# Designing a minibinder for a Bacteroidales HicB family antitoxin

The target is a type II toxin-antitoxin system HicB family antitoxin from Bacteroidales.

Target sequence: MDRASKNVHFEGKWEGANKQVEVKLSLIIFEDSGSQVVYCPALDVYGYGVTEKEALDSFKVCLGEFLKYTLNKGTLHSEMAKMGWTIRKKKFTPPLFSKLLKINEDFSDIFNNHNFKKIDQNINIPILA

Starting binder: MSEKEKYRKLAKRAMKIVSELFEGEITEEIIEEAKEVLEELEKVEVPFYFRYLARVIKYFIDQ

A model of the two together, with the target as the first chain:
């Protein structure tokens, strides 16, 4: 009955948050076992599909679920810190590629052992009040 | 059926469970299905997306 209200979170303001920060993050697109995979190493979120478009759509759903869940649990900043983000009062700094290669085993494996494309995507991250 | 279609079906099943675990009240029935899906995901050694889905499912099972 109210599915339309639930889907607003990814494209607009996040429910329960005062503000959001727009950050440009790299997405890695590669083929794995005959399927397309989209991966955001900075947030450790994957998408999957038969086509690149399907994989990107899947990624957007998974990203929305991750952000919604961690915002609601109050753990978003701690999860980002575990992934290598530097979070100061009003500044969110994503991990550098070189840091990700050291701390993220999946990204290091993709970077060293797979052919991939890189695209940049603007992503809105909610700010905890 | 092609191997791509087998992986696609497993991915859809796993993503459905992940969505239910993130969104809903976690019931015993959902946890049992999650355990079955996790077992199937762990049989597939190579795909990165399946390793990701398994990690998410395991997080909820171990809570």
């Amino acid at each position: 009955m109210d599915r339309a209200s639930k889907n607003v979170h990814f494209e607009g303001k996040w429910e329960g948050a005062n503000k959001q920060v727009e950050v440009k993050l790299s997405l890695i697109i590669f083929e794995d076992s005959g399927s397309q995979v989209v991966y955001c190493p900075a947030l450790d979120v994957y998408g999957y599909g038969v086509t690149e478009k399907e994989a990107l759509d899947s990624f957007k759903v998974c990203l929305g679920e991750f952000l919604k869940y961690t915002l609601n649990k109050g753990t978003l900043h701690s999860e980002m810190a575990k992934m290598g983000w530097t979070i100061r009062k009003k500044k969110f700094t994503p991990p550098l590629f070189s840091k990700l290669l050291k701390i993220n085993e999946d990204f290091s494996d993709i970077f060293n052992n797979h052919n991939f494309k890189k695209i940049d995507q603007n992503i809105n991250i909610p700010i905890l009040a | 059926m092609s191997e791509k279609e087998k992986y696609r079906k497993l991915a859809k099943r796993a993503m459905k469970i992940v969505s239910e675990l993130f969104e809903g009240e976690i019931t015993e029935e959902i946890i049992e299905e999650a355990k079955e899906v996790l077992e199937e995901l762990e049989k597939v050694e190579v795909p990165f997306y399946f390793r990701y889905l398994a990690r998410v499912i395991k997080y909820f099972i171990d809570q």

All structures and binding effects described here come from computer prediction, not from laboratory measurement.

## Step 1: F48P

Would F48P tighten or loosen the grip on the target? Loosen it, the prediction says. The edit replaces an aromatic side chain in the binder's third helix with proline's compact ring. Neither version settles into a reliable position on the target, so the comparison is uncertain and no contact can explain it. The starting sequence remains the working design.

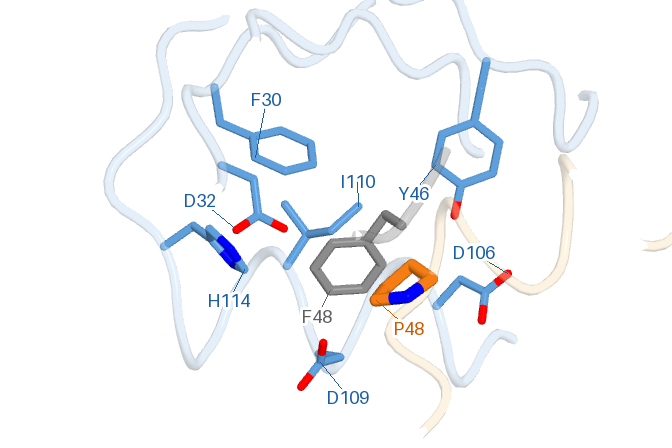
F48P near target Phe30, Tyr46 and Ile110, with the old side chain in gray, the new one in orange and target residues in blue. The close-ups each come from a single predicted structure, whose polar contacts are dashed; only those that persist from model to model count as bonds in the text.

## Step 2: V46K, F48P and Y52W

Should V46K with F48P and Y52W be considered a gain-of-binding variant? No, it is predicted to lose binding. The binder gains a positive charge in a loop, plus a proline and a larger aromatic ring in its third helix. Its placement is still unreliable, so none of the three edits can be judged separately. All are dropped.

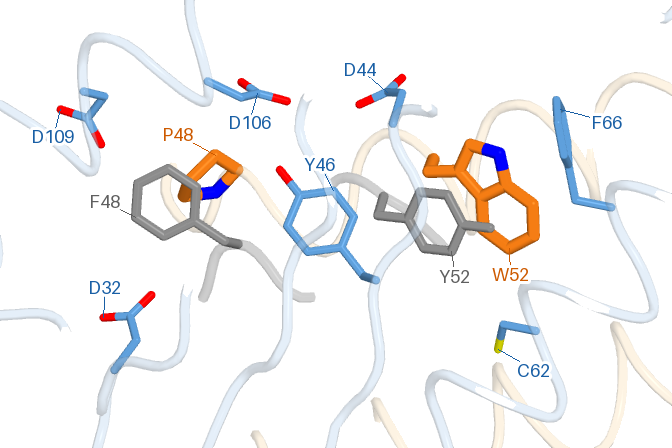
F48P and Y52W, with target Asp32, Asp44, Tyr46 and Cys62.

## Step 3: A11V, Y52R and F60Q

Is the combination of A11V, Y52R and F60Q an upgrade? No, a predicted downgrade. It adds bulk to the binder's first helix and swaps two aromatics in the third for polar residues. With no dependable docking before or after, the cause is unknown, and the working design stays unchanged.

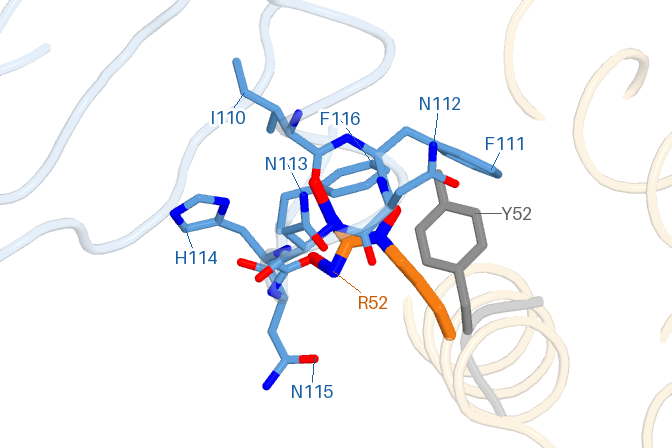
Y52R, with the old binder laid onto the new pose, near target Ile110, Phe111 and His114.

## Step 4: E23R

What does E23R do to binding? It strengthens predicted binding, and the binder now takes up a definite position. Arg23, in the binder's first helix, lies near target Glu65, though it only grazes that residue. The original glutamate would put two negative charges close together in this arrangement, so reversing the charge plausibly removes a repulsion. E23R joins the working design.

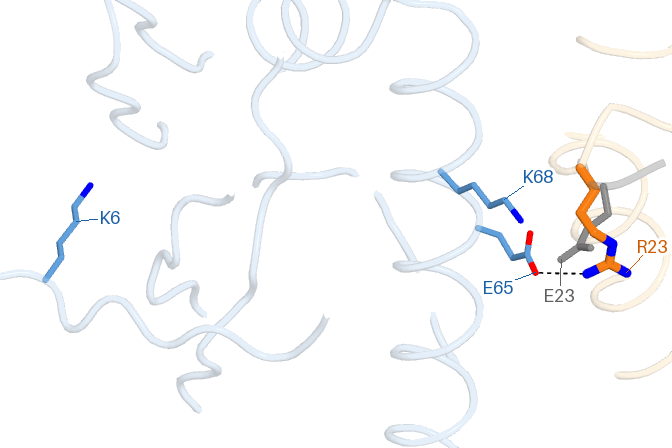
E23R, with target Glu65 and Lys68.

## Step 5: R8N and M15D

Before R8N and M15D go on the order sheet, do they hurt binding? No, they are predicted to help. Both sit in the binder's first helix. Arg8 lay against target Val50 and formed a salt bridge with Glu54, whereas the shorter Asn8 hydrogen bonds to target Tyr48. Binder Met15 rested on target Cys62, but Asp15 has no stable partner. Binder Lys4 also leaves target Gly34.

The new hydrogen bond may matter, but the contacts alone do not explain a gain that comes with these losses. Both edits are kept, and neither can take sole credit.

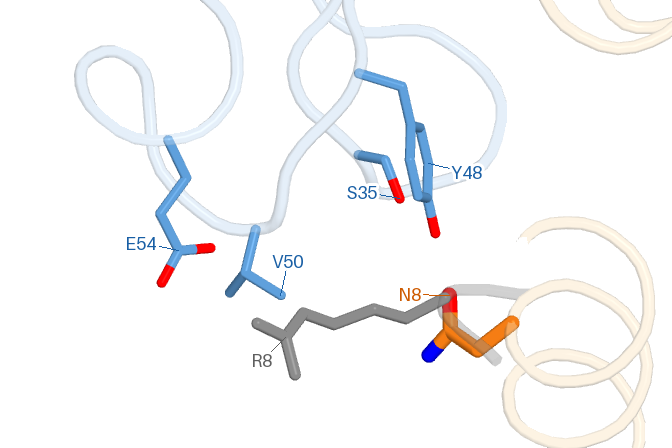
R8N, with target Ser35, Tyr48, Val50 and Glu54.

## Step 6: F48W, R51L and F60L

Would F48W, R51L and F60L tighten or loosen the grip? Loosen it greatly in the prediction, to the point that the binder has no reliable placement. All three edits alter contact residues in its third helix.

Binder Phe48 nestled among target Phe30, Tyr46, Asp106, Asp109, Ile110 and His114, with a backbone hydrogen bond to Asp32. Binder Arg51 formed salt bridges with target Asp106 and Asp109, and binder Phe60 leaned on target Tyr69. Tryptophan may crowd the first site, leucine cannot pair with the acids, and the other leucine offers less surface than phenylalanine. Any of these could be responsible, and all three edits are discarded.

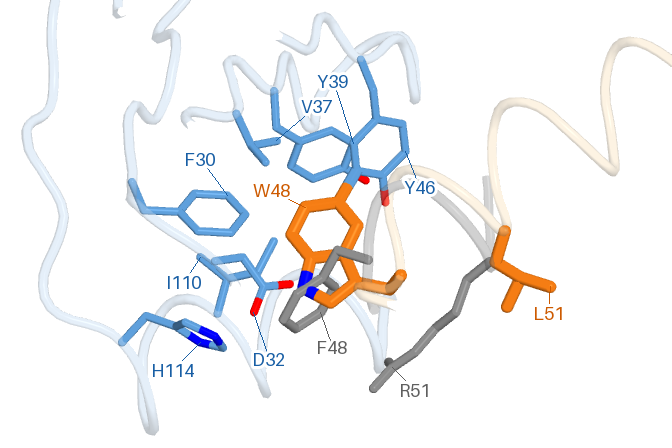
F48W and R51L, with target Phe30, Asp32, Tyr46 and Ile110.

## Step 7: K4E

Should K4E be considered a gain-of-binding variant? Yes, it is predicted to gain binding. Neither lysine nor glutamate at this binder position touches the target consistently here, so the contacts offer no explanation. A negative charge near the start of a helix generally stabilizes it, which may help the binder's first helix hold its shape. The edit is carried forward.

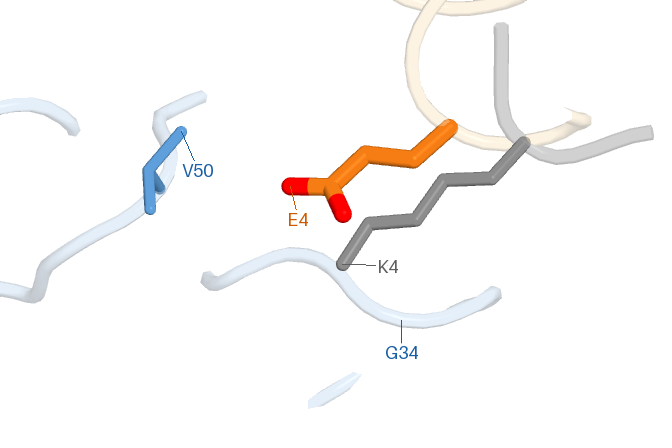
K4E, with target Gly34 and Val50.

## Step 8: A14G, I30V and P47Y

Is the set of A14G, I30V and P47Y an upgrade? Yes, a predicted upgrade. Binder positions 14 and 30, in the first and second helices, have no lasting contact with the target before or after. In the binder loop leading to the third helix, Pro47 touched only target Ser33, while the larger Tyr47 covers both Asp32 and Ser33.

That wider coverage could account for the gain, even though binder Arg51 loses its salt bridge to target Asp109. The tyrosine is not tested alone, however. All three edits enter the working design.

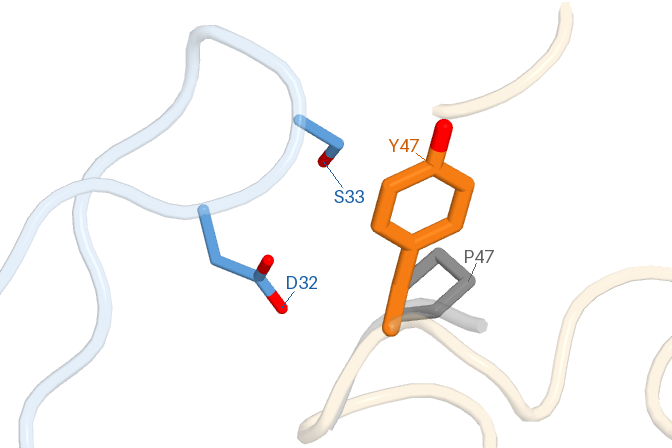
P47Y, with target Asp32 and Ser33.

## Step 9: Y49M

What does Y49M do to binding? It sharply weakens predicted binding, and the binder no longer docks reliably. Tyr49, in the binder's third helix, lay across the target strand at Tyr46, Gly47 and Tyr48. Glycine has no side chain, so it leaves room for a flat ring to sit close to the strand. Flexible methionine probably cannot provide the same broad, rigid surface. Tyr49 stays.

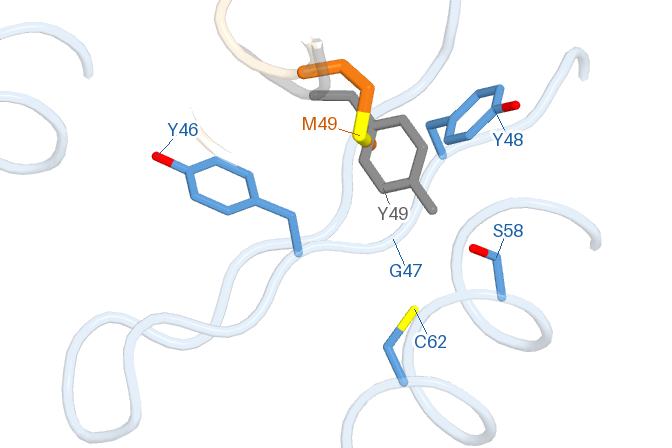
Y49M, with target Tyr46, Gly47 and Tyr48.

## Step 10: F48P

Before F48P goes on the order sheet, does it hurt binding in the current design? No, it is expected to help. Binder Pro48 retains phenylalanine's contacts with target Phe30, Ile110 and His114, but gives up Tyr46, Asp106 and Asp109. Lacking a backbone NH, it also loses the hydrogen bond to target Asp32.

Elsewhere, binder Tyr7 settles onto target Asp32 and Ser35, and binder Arg23 forms a full salt bridge with target Glu65. Binder Tyr49 and Tyr52 lose touch with target Gly47 and Val45, respectively. Proline often suits the first turn of a helix, and its small size may let the binder reseat. The same edit fared worse in step 1, when the binder had no settled position, so its effect appears to depend on the surrounding sequence. This time it is kept.

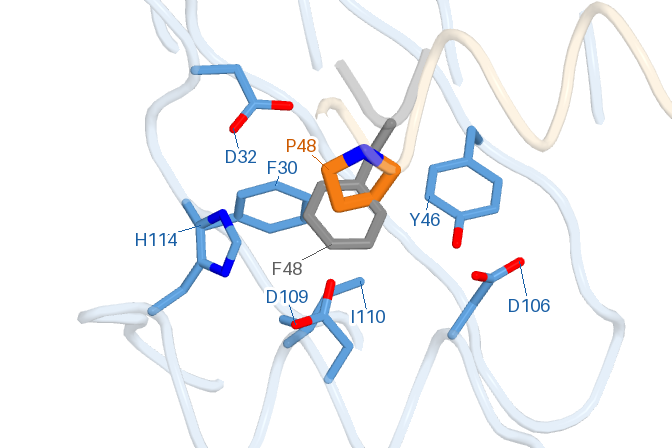
F48P, with target Phe30, Asp32, Ile110 and His114.

## Step 11: R23N

Would R23N tighten or loosen the grip? Loosen it substantially, according to the model. The binder's salt bridge to target Glu65 becomes a hydrogen bond from neutral Asn23. Binder Tyr49 and Tyr52 regain target Gly47 and Val45, and the hydrogen bond to target Tyr69 passes from binder Tyr59 to Gln63, but these shifts do not compensate.

Arginine has now outperformed both glutamate and asparagine here, suggesting that Glu65 favors a long, positively charged partner. Arg23 remains.

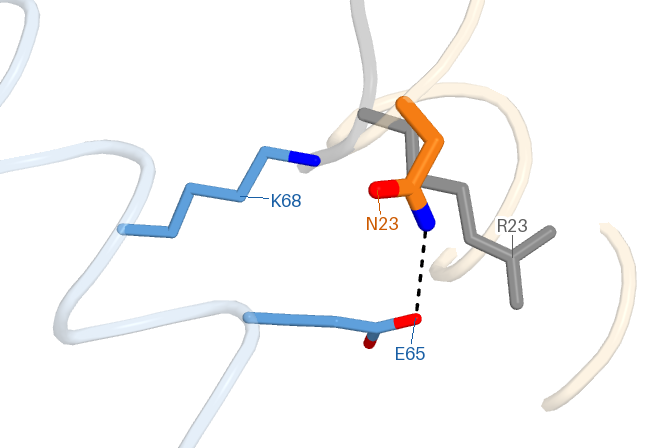
R23N, with target Glu65 and Lys68.

## Step 12: K12V

Should K12V be considered a gain-of-binding variant? No, the predicted loss is large. Lys12, in the binder's first helix, made a backbone hydrogen bond to target Tyr48, while Val12 has no persistent contact. Binder Tyr7 also slips off target Asp32 and Ser35, and binder Pro48 leaves target His114, although binder Tyr49 regains target Gly47.

Valine has the same backbone atoms, so the effect is probably indirect: its branched side chain suits helices poorly and may shift this one. The edit is dropped.

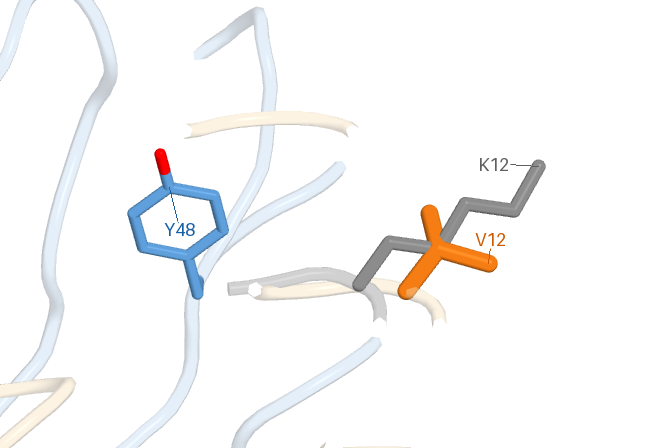
K12V, with target Tyr48.

## Step 13: A11M

Is A11M an upgrade? No, a steep predicted downgrade that leaves the binder's position unresolved. Ala11 presses its single methyl group from the binder's first helix against target Tyr48. Such a close approach probably leaves no room for methionine. The valine in step 3 is consistent with this, though it is weak evidence because it came with other edits and uncertain docking. Ala11 is retained.

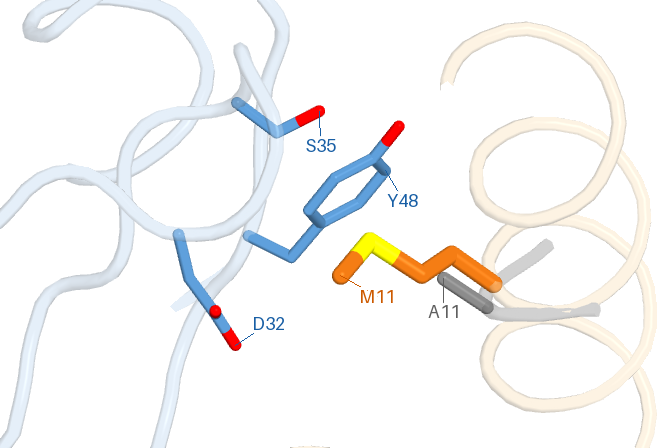
A11M, with target Asp32, Ser35 and Tyr48.

## Step 14: Y49L

What does Y49L do to binding? It weakens it considerably in the prediction. Binder Leu49 still meets target Tyr46 and Tyr48 but cannot reach Val37 as tyrosine does. New contacts from binder Glu4 to target Ser33 and from binder Pro48 to target Tyr46 do not make up the difference.

Two hydrophobic replacements have now fallen short, which suggests that this site needs the shape and reach of an aromatic ring. The working design keeps Tyr49.

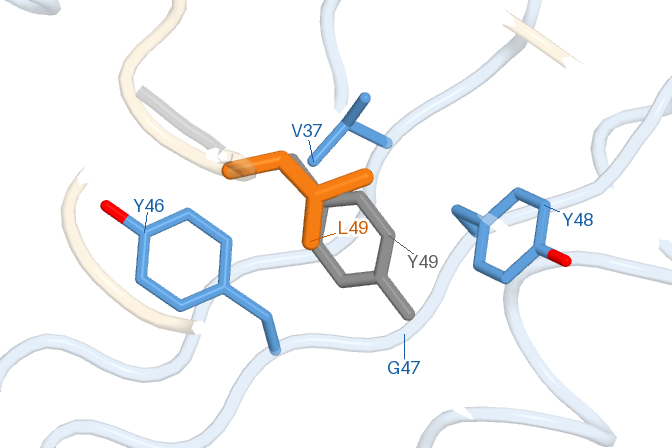
Y49L, with target Val37, Tyr46, Gly47 and Tyr48.

## Step 15: Y7T and P48I

Before Y7T and P48I go on the order sheet, do they hurt binding? Yes, predicted binding suffers badly. Binder Tyr7 covered target Asp32, Ser33 and Ser35, whereas the small Thr7 only brushes target Tyr48. Binder Ile48 keeps target Phe30 and Ile110, loses His114, adds Asp32 and Tyr46, and restores the backbone hydrogen bond to Asp32.

Binder Tyr49 and Tyr52 pick up target Gly47 and Val45, but binder Tyr47, Tyr49 and Tyr59 lose their links to target Asp32, Val37 and Tyr69, respectively. Either removing the ring at position 7 or replacing the proline could be the cause. Neither edit is kept.

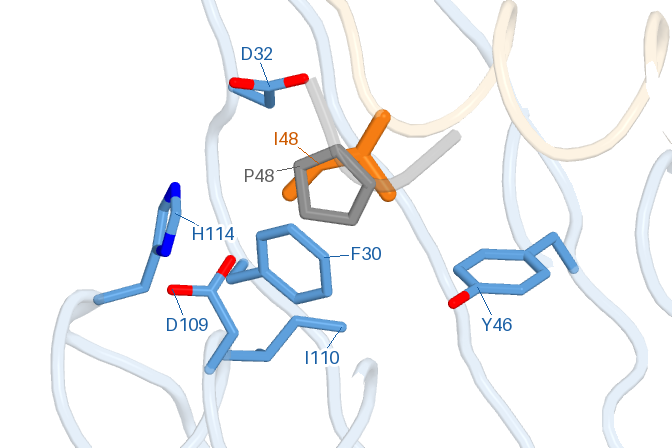
P48I, with target Phe30, Asp32, Tyr46 and Ile110.

## Step 16: N8D

Would N8D tighten or loosen the grip? Loosen it markedly, the model predicts. Binder Asn8, by now hydrogen bonded to target Ser35, becomes an aspartate that only skims target Tyr48 and Val50. Binder Tyr7 loses target Asp32 and Ser35, and binder Tyr49 trades target Val37 for Gly47.

The two side chains are similar in size, so chemistry is the likely cause. Aspartate cannot donate a side-chain hydrogen bond, and it brings a negative charge toward target Asp32 and Glu54. Asn8 stays.

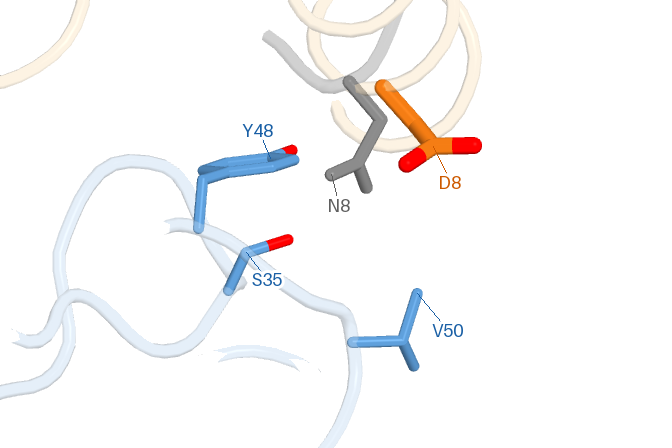
N8D, with target Ser35, Tyr48 and Val50.

## Step 17: D15E and Y52W

Should D15E with Y52W be considered a gain-of-binding variant? Yes, the prediction shows a gain. Binder Asp15 had come to rest on target Tyr48, and the longer Glu15 instead reaches target Ser58 with a hydrogen bond. Binder Tyr52 touched only target Tyr46. Trp52 spreads across target Val45, Tyr46 and Cys62 and hydrogen bonds to the backbone of Asp44, a role suited to its broad ring and ring NH.

Binder Phe22 gains target Cys62, and binder Pro48 gains target Tyr46. In exchange, binder Tyr7 leaves target Asp32 and Ser35, and binder Tyr59 loses its hydrogen bond to target Tyr69. Either edit could contribute, and both are kept.

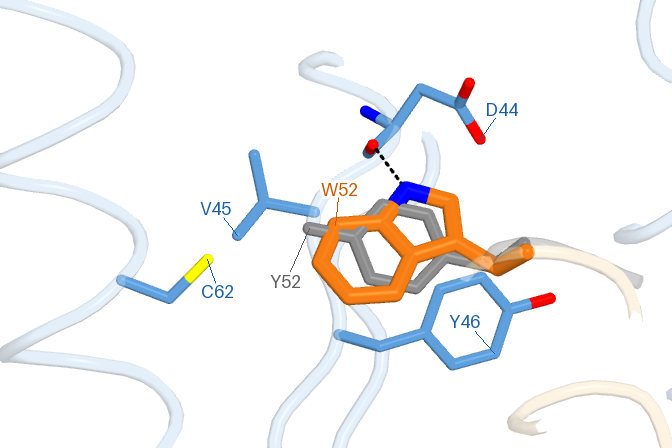
Y52W, with target Asp44, Val45, Tyr46 and Cys62.

## The resulting design

The design from step 17 is the best overall, with a confidently modelled interface and far better predicted binding than the start. It carries K4E, R8N, A14G, M15E, E23R, I30V, P47Y, F48P and Y52W.

Final binder: MSEEEKYNKLAKRGEKIVSELFRGEITEEVIEEAKEVLEELEKVEVYPYFRWLARVIKYFIDQ

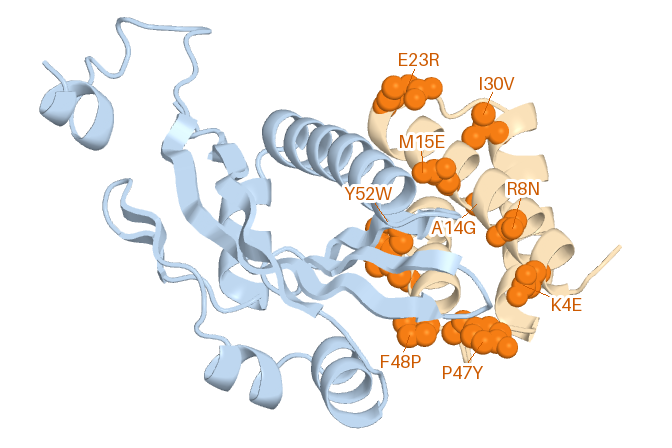
The whole final complex, with the target in pale blue, the binder in pale orange and side chains that differ from the start as orange spheres.

## What this target wants from a binder

The predictions favor a binder whose first and third helices cover the target strand from Asp44 to Tyr48 and its surroundings. Single edits give the clearest support for five binder residues. These are aromatic Tyr49 over target Val37, Tyr46 and Tyr48; small Ala11 against target Tyr48; neutral Asn8 bonding to target Ser35 and Tyr48; positive Arg23 opposite target Glu65; and compact Pro48 beside target Phe30 and Ile110, once the binder is docked. Binder Lys12 and Glu4 are also favored, perhaps for helix stability.

Other features are less well isolated. Binder Trp52 and Phe22 supply large rings around target Cys62, Tyr59 and Phe60 meet target Tyr69, and Tyr7 and Tyr47 cover the target loop at Ser33. Binder Arg51 and Arg55 offer positive charge to the target's acidic Asp44, Asp106 and Asp109, while binder Glu15 and Ser19 hydrogen bond to target Ser58 and Glu65.

On the binder, the predictions argue against bulk at position 11, a negative charge at 8, valine at 12, a nonaromatic residue at 49 and loss of the positive charge at 23.